The target is a bacterial protein containing a DUF433 domain. The site runs along a long helix near its C-terminus and extends onto loops and a short helix nearer its N-terminus.

Target sequence: MKSLDDHIEITSGICSGKPRIAGRRITVAHIAIWHERMGKCADEIAAEYDLTLADVYAALAYYFDHREEIDQSIQESEEFVKAFRQQTFSKLAEKLQEKRGN

The binder is a helical minibinder of 93 residues, starting from this sequence: SVEDFKKALLAALKEIKEALEKGESKEVVLSRLENAKKVIEDHSKDDAISEVIKIFIKESLQHVEEMEKELKEGEAKLVLAFVKDLVDFLENN

Backbone model:
Amino acid sequence: MKSLDDHIEITSGICSGKPRIAGRRITVAHIAIWHERMGKCADEIAAEYDLTLADVYAALAYYFDHREEIDQSIQESEEFVKAFRQQTFSKLAEKLQEKRGN
Amino acid sequence: SVEDFKKALLAALKEIKEALEKGESKEVVLSRLENAKKVIEDHSKDDAISEVIKIFIKESLQHVEEMEKELKEGEAKLVLAFVKDLVDFLENN
């Protein structure tokens, strides 16, 4: 009989040690975003990503038990990618313009 | 995840940087660029891709493609400068 703890894995080197659905590269943060921010219901998530309802509800339960930590991690990832896009695009555009503008 | 892709991308970019610093042939550097594209493409095929990761992947591929074009068209110095900037950003952020 599978316990609720069996749905979630934390493995160093897989998804950077973030909590994820056992056997998948789908993190609790992914499911939290799809459900809480995008408004997808659990049935919809389960069907779209080939998960059981037990997987989805276990991930949501885990999320709410660790909400502050997971929300902070989501925000940090969003800020990192925003900075990457802005800072590296500007440097590449500058170098290309410098080469062409001479 | 963003962190997983970041680590994989950083490793691939360091291989490009090291090949250029050692004065390896254009063919070797192009091979390293091709490896970086494969890393990026493999991560684009993950089952669960957030909008944030999609942006990161797209920008990364554009950078590698620009480096490849610049290497083929003549200035390894600019490619080295680009890859150093990317590595420095990823290591410090």

The target's long helix presents a hydrophobic stripe of F80, V81, F84, F89 and L92, bordered by positively charged R85, K91, K95 and K99. The binder lays its third and fourth helices against this surface, while the loop before its third helix reaches toward the target's R24, R25 and H30. Every structure and every change in binding described here is computed rather than measured.

The first design carries H63N, and its complex with the target is predicted to be about as stable as before. In the binder's third helix, H63 rests against the target's F84, T88 and L92 and hydrogen-bonds to T88. The smaller asparagine only grazes this patch, but the binder's F82 and L86 pick up contacts nearby, which may compensate. The starting design remains the running best.

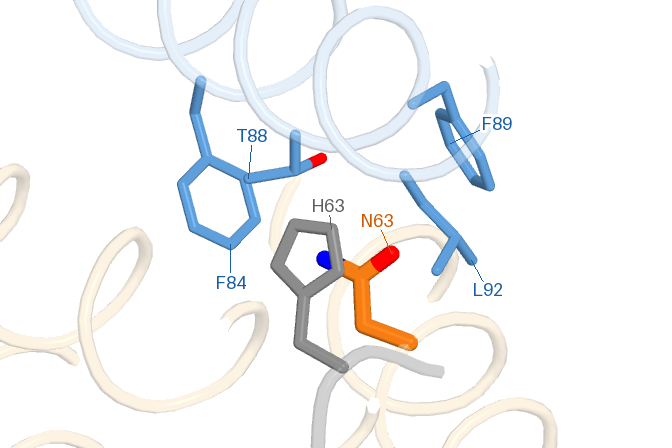
H63N beside the target's F84, T88, F89 and L92, with the old side chain in gray, the new one in orange and target residues in blue. Throughout, dashed lines are the polar contacts of just the one model drawn; the text counts only contacts that most of the models share.

Once E59D is introduced, the binder is predicted to bind far more tightly. Both acids at this third-helix position lie against the target's F84 and form a salt bridge with its R85. Aspartate, one methylene shorter, also touches the target's F89, and the binder's H63, E66 and F82 gain contacts along the same target helix. The shorter side chain may let the helices settle together while keeping the charge pair. This design becomes the running best.

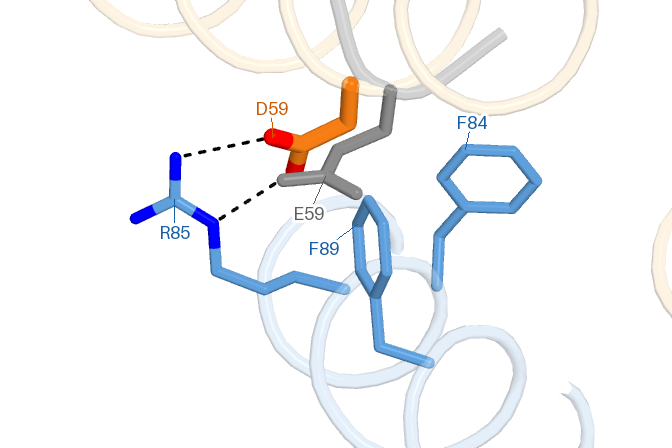
E59D with the target's F84, R85 and F89.

When you put L86R into the binder, predicted affinity falls. Leucine in the fourth helix covers the target's F84 and T88. Arginine keeps T88 and hydrogen-bonds to the backbone of the target's Q87, but leaves F84, and the binder's H63 loses its hydrogen bond. A new polar contact seems a poor trade for hydrophobic packing here, and leucine stays.

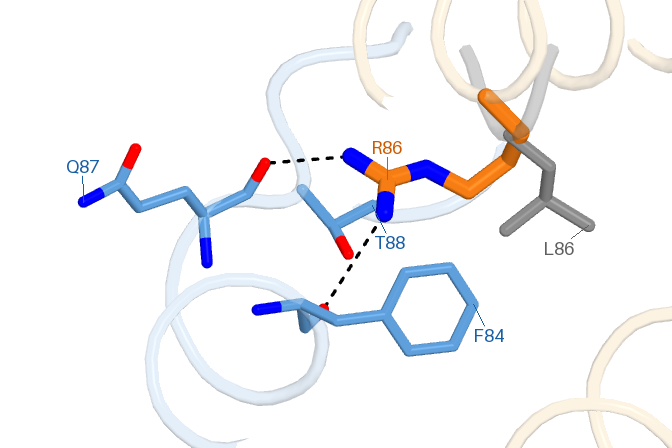
L86R near the target's F84, Q87 and T88.

For D4P, the predicted effect on binding is neutral. Aspartate in the first helix touches the target's C15, hydrogen-bonds to S16 and pairs with R25, whereas proline merely brushes S16. Losing these interactions at so little cost suggests that they contribute little. The running best keeps D4.

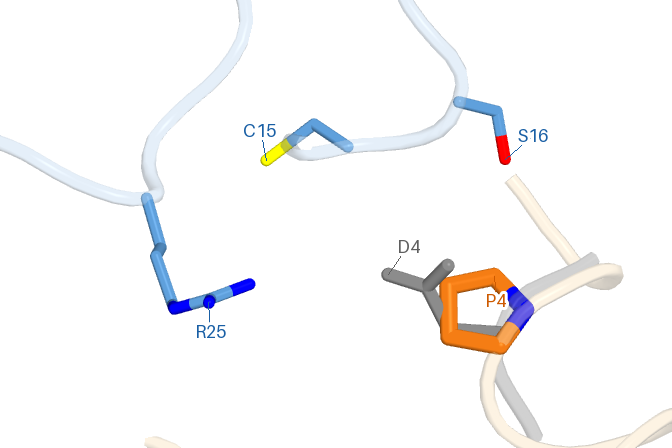
D4P with the target's C15, S16 and R25.

Assuming the binder acquires S60F, the complex is expected to be less stable. Serine in the third helix hardly reaches the target's F84, while phenylalanine presses against both F84 and F89 of the target. However, the binder shifts, gaining hydrogen bonds to the target's H30 and W34 and losing first-helix contacts with S77, F80 and R25. The ring probably needs more room than the interface offers, and it is not kept.

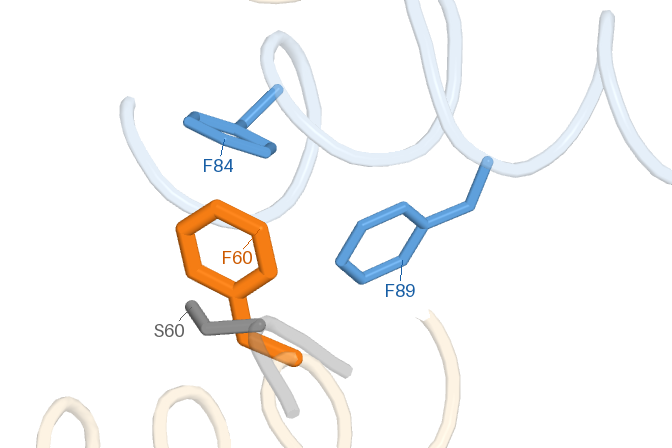
S60F beside the target's F84 and F89.

With V2F in place, the design is modelled as a weaker binder. At this first-helix position, valine and phenylalanine touch the same target residues, S77, F80 and V81, and the binder even adds contacts through S1 and V52. The contacts do not explain the decline. Valine stays.

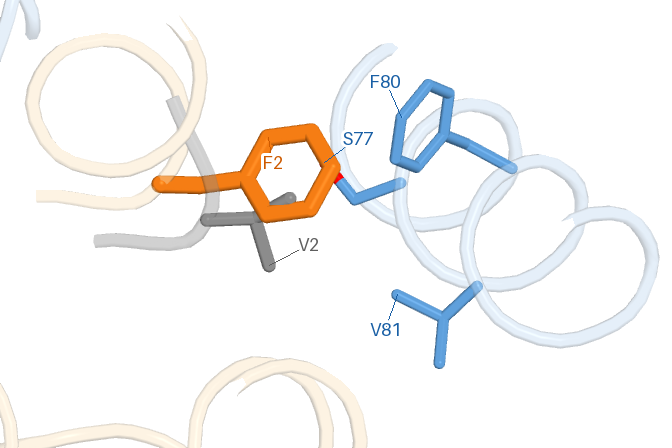
V2F with the target's S77, F80 and V81.

Put D59N into the binder, and computed affinity falls sharply. Asparagine is about the size of aspartate and still lies against the target's F84 and R85, but it has no charge for the salt bridge. Contact with the target's F89 also goes, as do more distant contacts with K95, L96 and K99. Such a close comparison points to the negative charge as important, and D59 is retained.

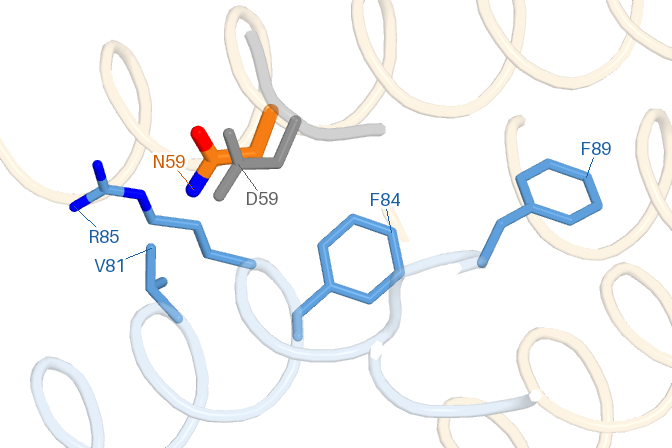
D59N among the target's V81, F84, R85 and F89.

The substitution A81L is predicted to be neutral for binding. Alanine in the binder's fourth helix touches the target's K95, and leucine does the same without finding another partner. The extra hydrophobic bulk appears to add nothing, so the running best is unchanged.

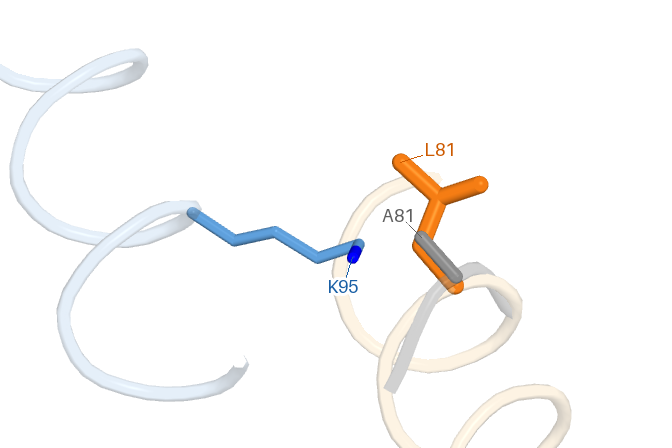
A81L next to the target's K95.

If the binder acquires D47E, the complex is predicted to be more stable. In the running best, this loop aspartate only skims the target's Y49. Glutamate forms a salt bridge with the target's R24 and lies along R25 and I26. Its extra methylene probably supplies useful reach, the reverse of position 59, where the shorter acid is favored. D47E joins E59D in the running best.

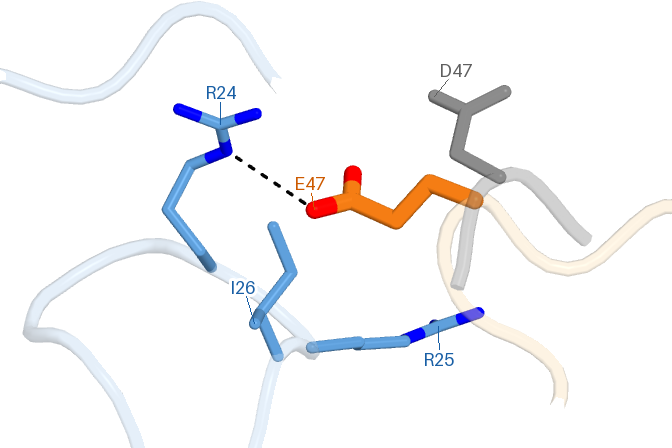
D47E with the target's R24, R25 and I26.

Once K6R, F82I and F89D are introduced together, predicted binding becomes far weaker. Beforehand, the binder's first-helix K6 touches the target's F80. In its fourth helix, F82 covers the target's L92, K95 and L96, and F89 nestles among the target's F80, A83, F84, Q87 and T88. The variant cannot be placed reliably on the target, so its contacts are unknown. Putting a charge into a largely hydrophobic patch makes F89D a plausible cause, but the substitutions are not tested separately. None is kept.

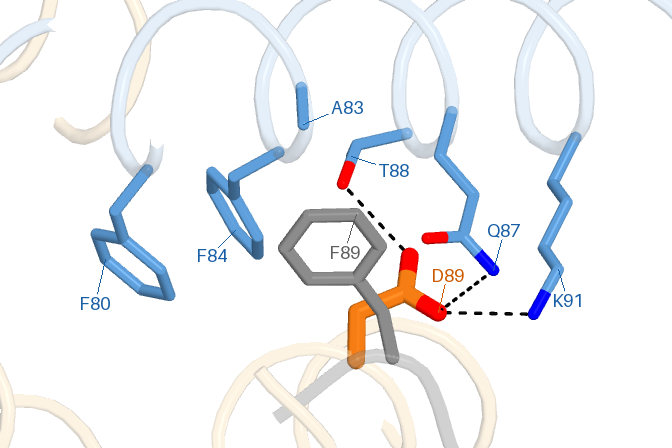
The binder's F89D with the target's F80, A83, F84, Q87, T88 and K91.

When V52N goes into the binder, modelled affinity drops. Valine in the third helix sits against the target's E78 and V81. Asparagine keeps both and adds a hydrogen bond to the backbone of the target's S77, while distant contacts with K99 disappear. A polar amide is probably a poorer neighbor for the target's V81, and valine stays.

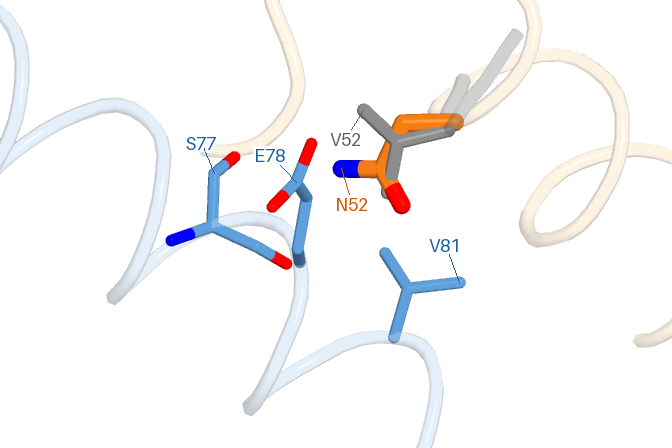
V52N beside the target's S77, E78 and V81.

For D59R, the computed effect on binding is strongly unfavorable. Arginine still touches the target's F84 and R85, but replaces the salt bridge with two neighboring positive charges. The binder also loses contacts with the target's F89, L92 and K99. Like D59N, this suggests that the position needs an acid, and the running best keeps aspartate.

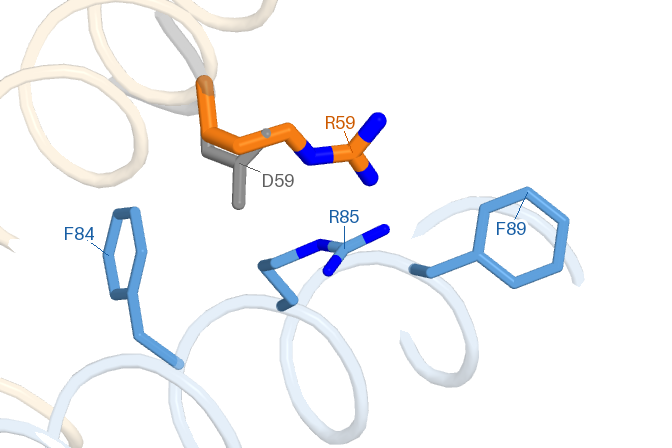
D59R with the target's F84, R85 and F89.

Assuming the binder takes on H63D, the complex is expected to be far less stable. Histidine spans the target's F84, T88 and F89, whereas aspartate touches only T88 and lacks the hydrogen bond. The binder's D59 and Q62 also lose contact with the target's F89. Since similarly sized asparagine is tolerated in the starting design, a charge beside aromatic rings may be the problem, although the two backgrounds differ. Histidine stays.

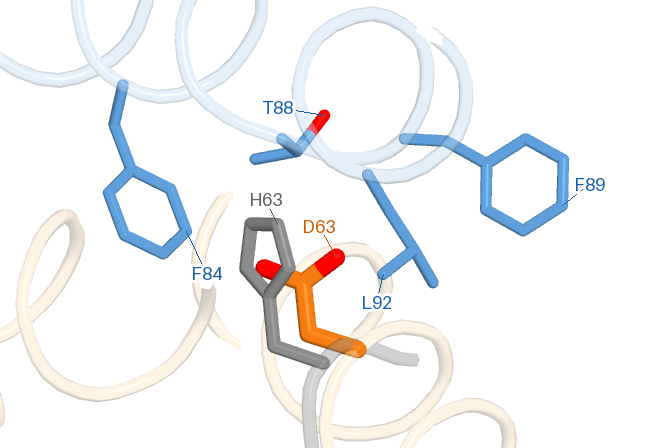
H63D near the target's F84, T88, F89 and L92.

With I55T, H63N and A81D introduced together, the design is predicted to be a much weaker binder. In the third helix, T55 still touches the target's V81, and N63 keeps the hydrogen bond to T88 but gives up histidine's packing against the aromatic rings. The binder's D81 only grazes the target's K95. Reduced hydrophobic contact may explain the loss, but no single substitution can be blamed, and the running best stands.

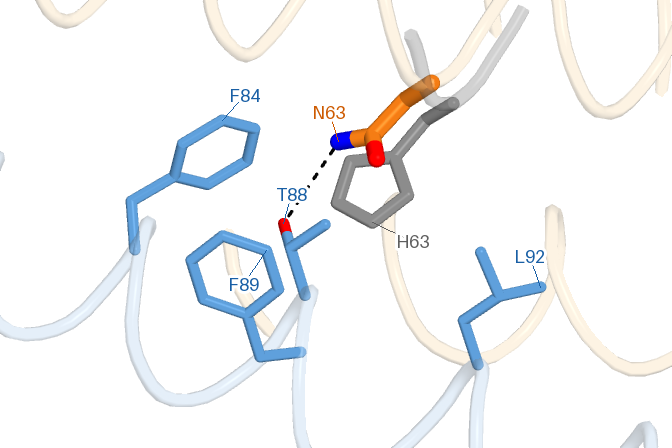
H63N with the target's F84, T88, F89 and L92.

When you put S50L, I53E and A81D into the binder, predicted affinity rises. The loop serine scarcely meets the target's H30, whereas leucine settles against A29, H30 and I33. In the third helix, I53 has no steady target partner, but glutamate hydrogen-bonds to the target's S77. The binder's D81 touches the target's K95, as alanine does. Neighboring loop residues gain contacts with the target's R25 and H30, while the binder's N-terminus loses some of its own. A better-seated loop may contribute, though the credit belongs to the group. All three substitutions enter the running best.

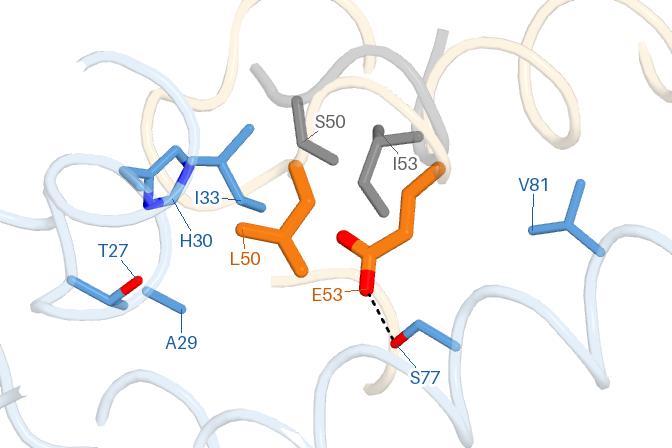
S50L and I53E with the target's T27, A29, H30, I33, S77 and V81.

The substitution F56S is predicted to be unfavorable for binding. Phenylalanine in the third helix lies against the target's F80 and F84, which serine hardly reaches. The binder's V2 and L90 gain contact with the target's F80, but its L86 loses F84. Removing the ring probably leaves a gap in the aromatic cluster, and F56 stays.

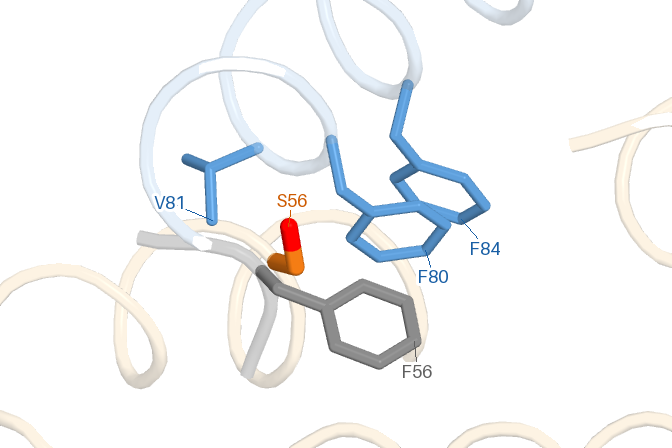
F56S beside the target's F80, V81 and F84.

The best design overall carries D47E, S50L, I53E, E59D and A81D. It is predicted to bind far better than the start, and its interface is modelled with confidence.

Final sequence: SVEDFKKALLAALKEIKEALEKGESKEVVLSRLENAKKVIEDHSKDEAILEVEKIFIKDSLQHVEEMEKELKEGEAKLVLDFVKDLVDFLENN

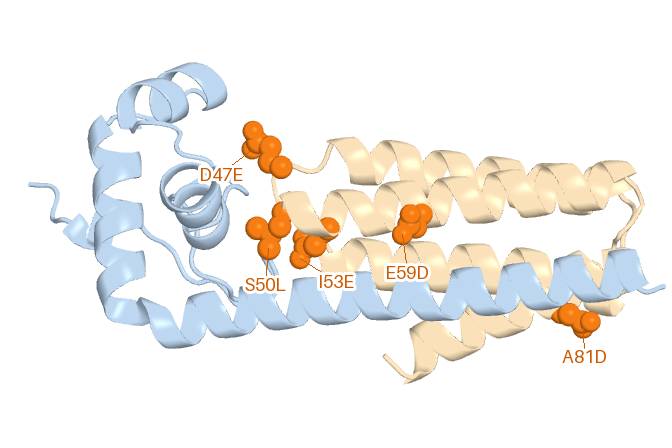
The whole final complex, with the target in pale blue, the binder in pale orange and side chains that differ from the start as orange spheres.

Against this target, the predictions favor a hydrophobic center with well-placed acids around it. The binder's F56, L86 and F89 cover the patch around the target's F80 and F84, with V52 and F82 extending the contact on either side. Single substitutions support V52, F56 and L86, while the evidence for F82 and F89 comes from a combined change. At binder position 63, an uncharged side chain is favored, with histidine supplying both packing and a hydrogen bond.

Acid length matters in these models: a short aspartate at binder position 59 suits the target's R85, and a longer glutamate at 47 suits its R24. Leucine at 50, glutamate at 53 and aspartate at 81 are favored as a set, while positions 4 and 81 appear tolerant of change. The predictions argue against removing or reversing the charge at 59, placing aspartate at 63 or arginine at 86, making 52 or 56 polar, and adding bulky rings at 2 or 60.